The target is guanylate kinase from Rotaria.

Target sequence: MALTTPKQPRTVVISGPSGSGKSTLVSKLLGEYPSTFVFTISHTTRRPRSDERNGREYHFIQRSKMEAMIANEEFVEWSEFASNLYGTSKATFKNVATSGCIWLRIVDKIAVKNIRETDHNALFICINPPSYEVLSQRLRDRNTDTETARENRLQEARESMQFSKKPGIYDYIIENDQLDVAYEKLKEILRPEIEAVLHQQKTNDDTK

Starting minibinder: SRVSRLFRELRRLVERGRFSRERARELLRYYEEILEEMRRRGEISDAQLQNYYLMMRYILLESAEEDEEEEERQ

Predicted structure:
Amino acid sequence: MALTTPKQPRTVVISGPSGSGKSTLVSKLLGEYPSTFVFTISHTTRRPRSDERNGREYHFIQRSKMEAMIANEEFVEWSEFASNLYGTSKATFKNVATSGCIWLRIVDKIAVKNIRETDHNALFICINPPSYEVLSQRLRDRNTDTETARENRLQEARESMQFSKKPGIYDYIIENDQLDVAYEKLKEILRPEIEAVLHQQKTNDDTK
Amino acid sequence: SRVSRLFRELRRLVERGRFSRERARELLRYYEEILEEMRRRGEISDAQLQNYYLMMRYILLESAEEDEEEEERQ
Repeated sequence: MALTTPKQPRTVVISGPSGSGKSTLVSKLLGEYPSTFVFTISHTTRRPRSDERNGREYHFIQRSKMEAMIANEEFVEWSEFASNLYGTSKATFKNVATSGCIWLRIVDKIAVKNIRETDHNALFICINPPSYEVLSQRLRDRNTDTETARENRLQEARESMQFSKKPGIYDYIIENDQLDVAYEKLKEILRPEIEAVLHQQKTNDDTK
Repeated sequence: SRVSRLFRELRRLVERGRFSRERARELLRYYEEILEEMRRRGEISDAQLQNYYLMMRYILLESAEEDEEEEERQ
């Protein structure tokens, strides 16, 4: 077999409601495979917060400029959220395609829908709690939110879990009841992509 | 690796309980300073610093009281 395998592994898109343990699973994954994944930043029209700066968290641009870029078809996907535009540029996609790493995107259901509608070859994974009732109890047990904040999170979580049940949206749904079990499921799903990256990196090191 | 240990440490912090968004920003500045020192010592590249920063930012802000300032799309 010649080394004709794709140079860029599939993008991995992970979603799921707040409280599903998504970030804990991602943290375990990054800790075990620190050089396998890559994040990118989006363009946005929202103003940077006091602790943010252009080129770090986002490409912060004026709305008129982003609208011009949209009209010029410079985005692979974009949407409006809370009166601001957000988008992933074609330039970002092109740059990440040469990285040889798994582009890891951890996004909400709106972004999942938008990405799914592109011709981008991606692996879509949802991390859910075992049930809405379990999630509701977990959020109440934390007792760090106001009642309004908790109710908003529960409503969003209900919508996210209902969305995840639609056919054709996610390639895999992981119910995170026991962290170690959910993590092993996540690793098994990602094993082909992870192994491809590790193989490529070993081959590159050997030729240096 | 040192990066792997940093991410394991971050995971343990997240597992201990929820924290305010202000506390998450403090933690992010703490880890950013460590990443910048690693960059200055040549342990990671500029691209790796940016990459790890974004990953840590996501993890910390998602672990905080997320609805408090939910004004952005990921």

All structures and binding outcomes here are computed by a model, not measured.

## N51Y, Y58M and E72I

Would N51Y, Y58M and E72I be worth keeping? The binder's N51 hydrogen-bonds to the target's backbone at F37 and F39, Y58 rests against target S23 and I106, and E72 forms salt bridges with target R46 and R49.

No, predicted binding falls sharply. Y51 only contacts target V38, M58 lies against V26 and I106, and I72 grazes I106. The lost polar bonds probably matter, though no single mutation can be blamed.

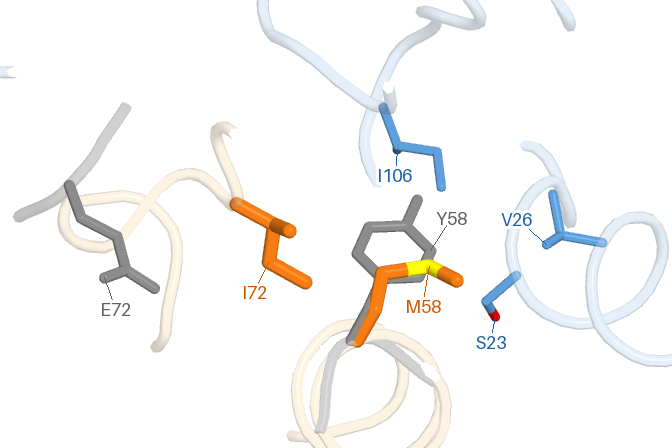
E72I and Y58M near target S23, V26 and I106, with old side chains gray, new ones orange and target residues blue. These views use one predicted model apiece and draw its polar contacts as dashes; the discussion ignores those that don't recur across predictions.

## N51L

Where does N51L land relative to the baseline, still the starting design? It replaces the helix 3 asparagine that bonds to the target's backbone.

Below it in predicted binding. Leucine touches target F37 and F39 but, like tyrosine, makes no hydrogen bond there. This stretch of backbone seems to need a polar partner.

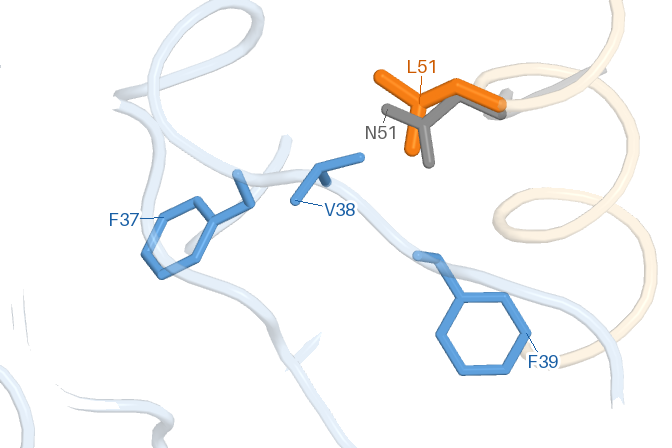
N51L beside target F37, V38 and F39.

## M55K

Is M55K a gain-of-binding variant? M55, on helix 3, nestles against target L30, F37, V38 and F39.

Yes, it gains predicted binding and becomes the baseline. Lysine keeps contact with target L30 and F39 and hydrogen-bonds to the backbone of P34 and F37. It likely suits the site because its long carbon chain covers greasy residues while its tip reaches backbone oxygens.

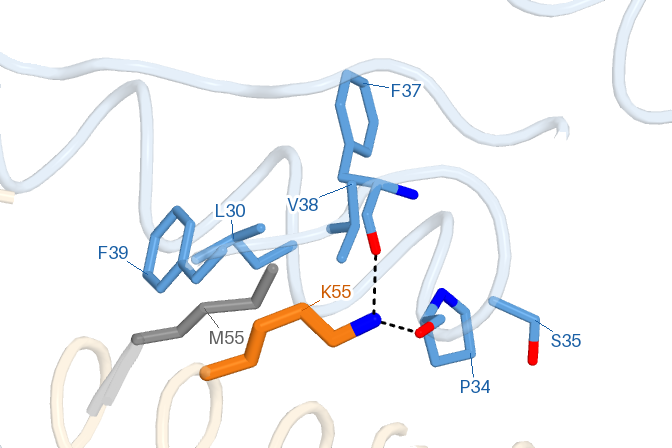
M55K among target L30, P34, F37 and F39.

## Y53E, K55L and Q74M

Do Y53E, K55L and Q74M make a weaker binder? Y53 lies against target R56 and hydrogen-bonds to E57, K55 bonds to the target's backbone, and the terminal Q74 contacts target F39, T40 and I106.

Yes, the model predicts a weaker one. The pose shifts, E53 finds no stable partner, and M74 moves to target V107. L55 still touches L30 and F39 but loses the backbone bonds, one plausible cause among several.

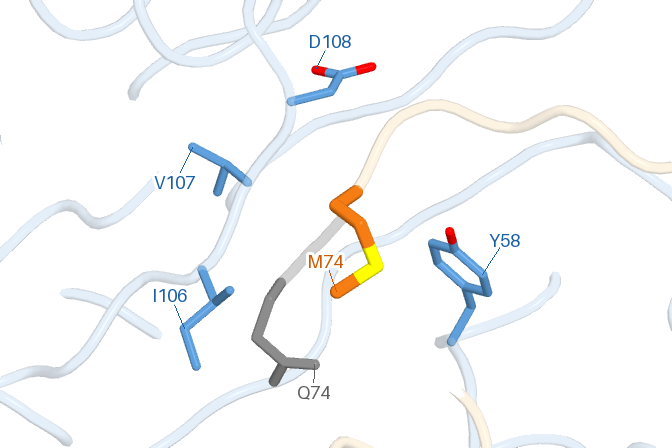
Q74M near target I106 and V107.

## A64S

Would A64S be worth adopting? A64 sits in the binder's tail, with no lasting target contact.

Not especially; predicted binding barely changes. Serine makes no lasting contact either, so its hydroxyl apparently has little to offer.

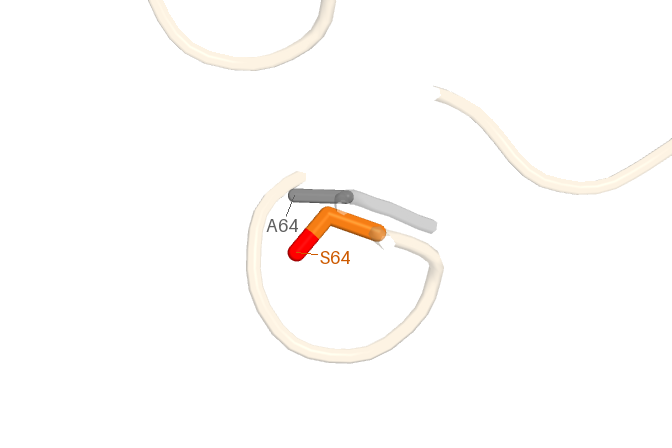
A64S, with no target residue close enough to draw.

## E15D

How does E15D compare with the baseline? E15, on helix 1, only brushes target K28.

It is on par in the model. The shorter aspartate loses that contact, which was probably contributing little.

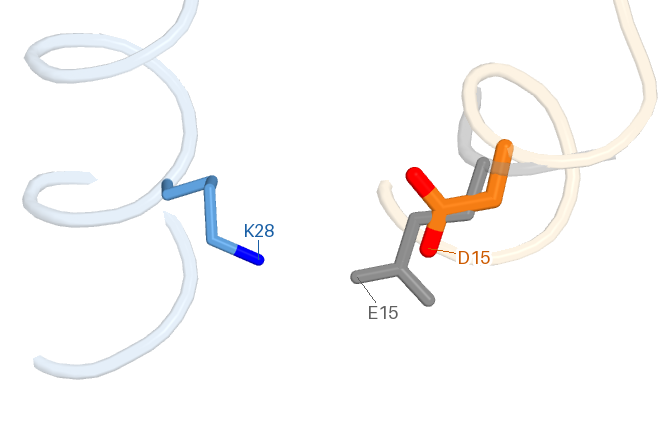
E15D near target K28.

## E32D, E68Q and E71P

Do E32D, E68Q and E71P add up to a gain? E32, on helix 2, forms a salt bridge with target R56. In the tail, E68 bonds to the backbone of target T146 and E71 grazes F81.

No, the predicted effect is neutral. D32 pairs with target R53 and R56, Q68 skims F81 and R153, and P71 sits against F81 and Y86. The binder's E70 takes over E72's salt bridges to target R46 and R49, suggesting that the acidic tail can swap partners.

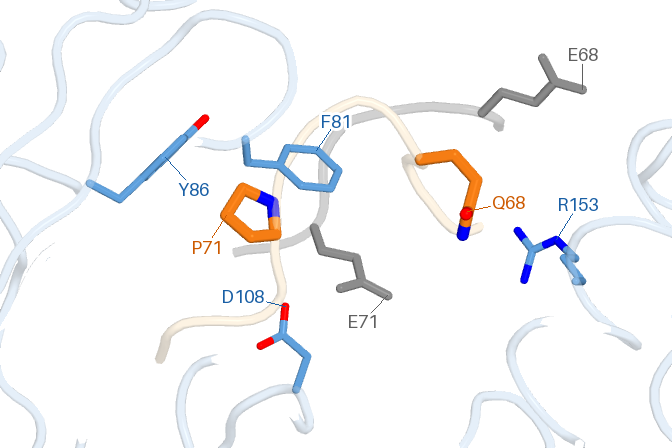
E71P and E68Q near target F81, Y86 and R153.

## E62M

Does E62M weaken the binder? E62, late in helix 3, leans on target S23.

No, it is computed to be equivalent. Methionine only just reaches S23, and the charge here seems dispensable.

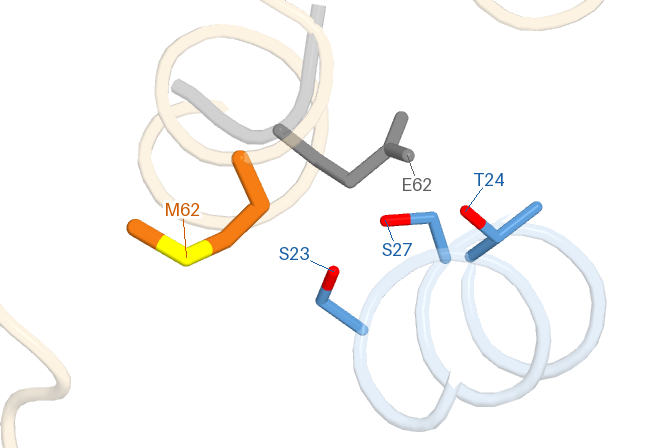
E62M near target S23, T24 and S27.

## R25K, L54V and R57V

Would R25K, L54V and R57V be worth carrying forward? R25, on helix 2, pairs with target D51. On helix 3, L54 contacts target F39 and I41, and R57 forms a salt bridge with E52.

No, predicted binding drops steeply. K25 and V54 keep their partners, but V57 loses contact, the pose shifts, and the binder's E72 lets go of target R46 and R49. Losing the long, charged R57 is a likely cause, though the smaller V54 may also fit less snugly.

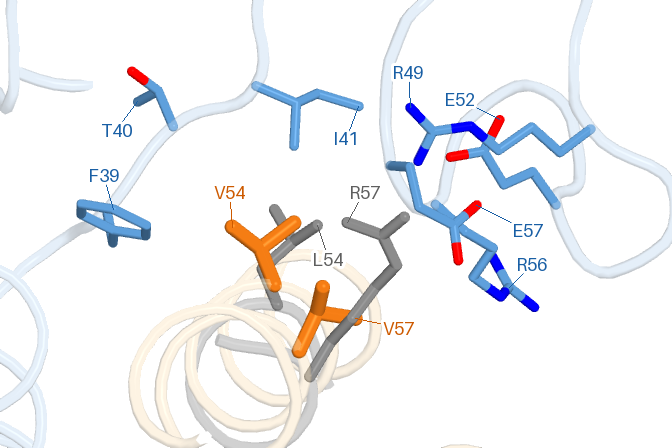
L54V and R57V near target F39, I41, E52 and E57.

## R11L, Y53F and K55L

Where do R11L, Y53F and K55L leave the design? R11, on helix 1, touches target G31 and E32, Y53 bonds to target E57, and K55 to the backbone of P34 and F37.

Below the baseline in predicted binding. The pose shifts and L11 settles against target T24 and S27. F53 and L55 keep their packing but lose their hydrogen bonds. Both K55L variants also change Y53, so either loss could explain the decline.

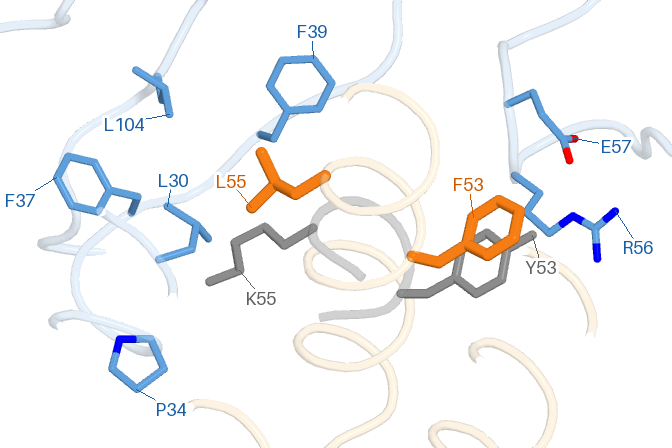
K55L and Y53F near target L30, F39, R56 and E57.

## Q74I

Does Q74I count as a gain? Q74 touches target F39 and I106, hydrogen-bonds to the backbone of T40, and pairs backbone to backbone with I106.

No, modelled binding is unchanged. Isoleucine keeps the packing and backbone pairing, so the lost T40 bond appears expendable.

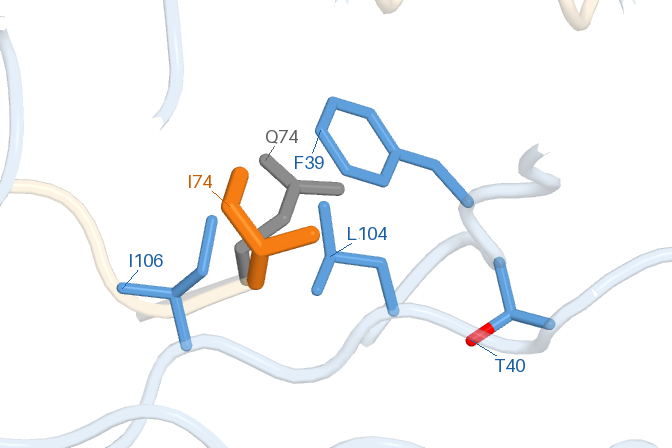
Q74I beside target F39, T40 and I106.

## V3L, L54F and Y58I

Is the binder weaker with V3L, L54F and Y58I? V3 grazes target P34, L54 contacts F39 and I41, and the binder's Y58 spans target S23, V26, L30 and F39.

Yes, it is predicted to be much weaker. L3 has no stable contact, F54 keeps the same neighbors, and I58 no longer reaches target S23 or V26. Isoleucine may underfill the tyrosine's site, or phenylalanine may crowd the leucine's.

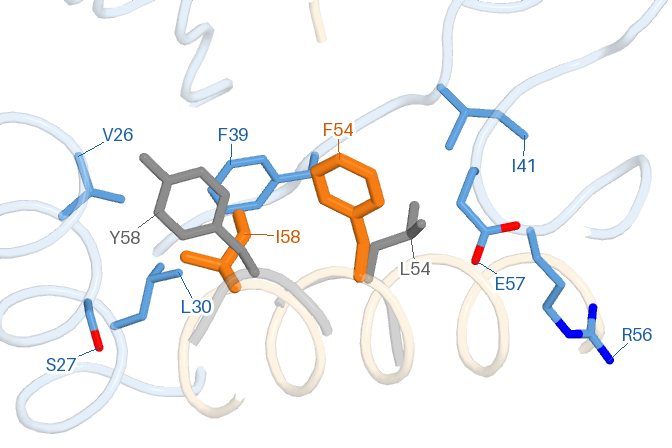
Y58I and L54F near target V26, L30, F39 and I41.

## R11V, S63H and R73Y

Would R11V, S63H and R73Y be worth keeping? R11 touches target G31 and E32, while S63 has no stable partner. In the tail, R73 forms a salt bridge with target E77 and contacts S79 and Y86, but lies near the positive R105.

Yes, predicted binding improves, and this becomes the baseline. V11 skims target S27 and G31, and H63 hydrogen-bonds to T24. Y73 hydrogen-bonds to E77 and rests against Y86 and A111. The new T24 bond and relief of repulsion from R105 may both help, but no mutation is tested alone.

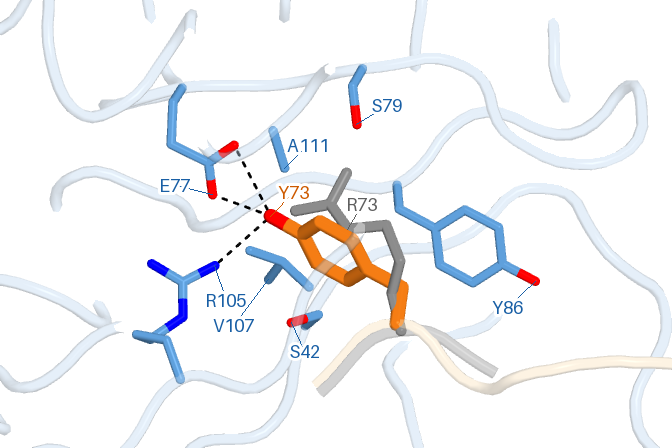
R73Y among target E77, Y86, R105 and A111.

## V3I, L10V and E69D

How does a variant with V3I, L10V and E69D rank? V3 brushes target P34, while L10 and E69 make no lasting target contact.

Level with the baseline, by prediction. I3 sits more firmly against P34, and V10 and D69 remain without partners. Conservative swaps at the margins seem to matter little.

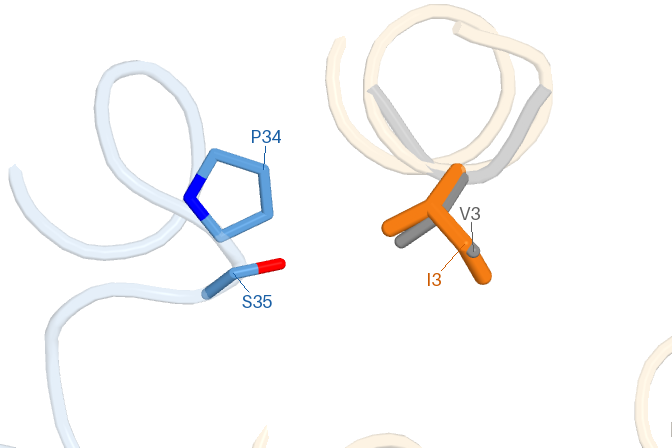
V3I near target P34 and S35.

## S4Y, E15D and K55Q

Do S4Y, E15D and K55Q bring a gain? S4 grazes target P34, E15 now forms a salt bridge with K28, and K55 bonds to the backbone of P34 and F37.

No, predicted binding holds steady. Y4 contacts target P34 and D15 loses K28. Q55 keeps lysine's packing and backbone bonds, suggesting that hydrogen bonding matters more than charge here.

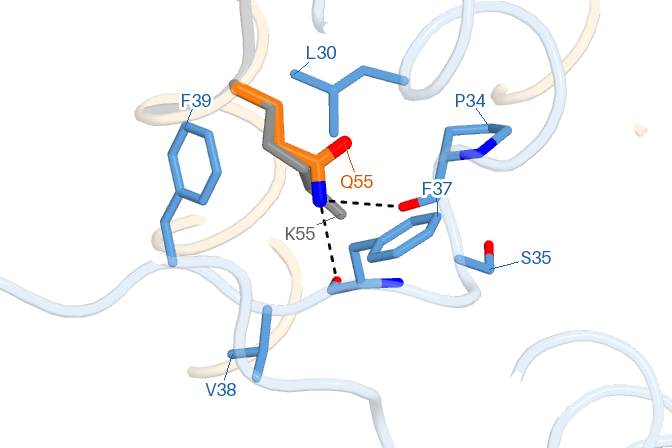
K55Q among target L30, P34, F37 and F39.

## What this target wants

The best design carries M55K, R11V, S63H and R73Y. It is predicted to bind far better than the start, with a confidently modelled interface.

Final sequence: SRVSRLFRELVRLVERGRFSRERARELLRYYEEILEEMRRRGEISDAQLQNYYLKMRYILLEHAEEDEEEEEYQ

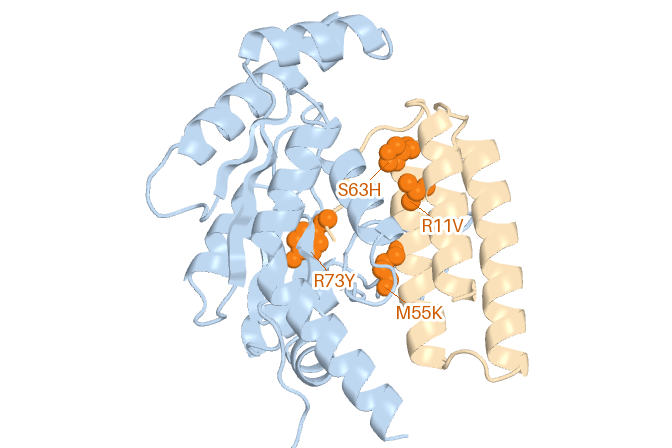
The final complex, with the target pale blue, the binder pale orange and side chains that differ from the start as orange spheres.

The predictions favor a binder anchored by helix 3, with hydrogen bonds to the target's backbone between P34 and F39. The clearest evidence supports asparagine at binder position 51 and a long hydrogen-bond donor at 55: lysine, or possibly glutamine.

Combined mutations give less certain support for keeping the binder's L54 and Y58 against the hydrophobic patch around target F39, and Y53 and R57 facing target E57 and E52. They also favor H63 by target T24 and Y73 by E77 and Y86, alongside V11.

Binder positions 15, 62, 64 and 74 tolerate the swaps tested singly. What the predictions discourage is resizing L54 and Y58, or trading the polar groups at 51, 53, 55 and 57 for purely hydrophobic side chains.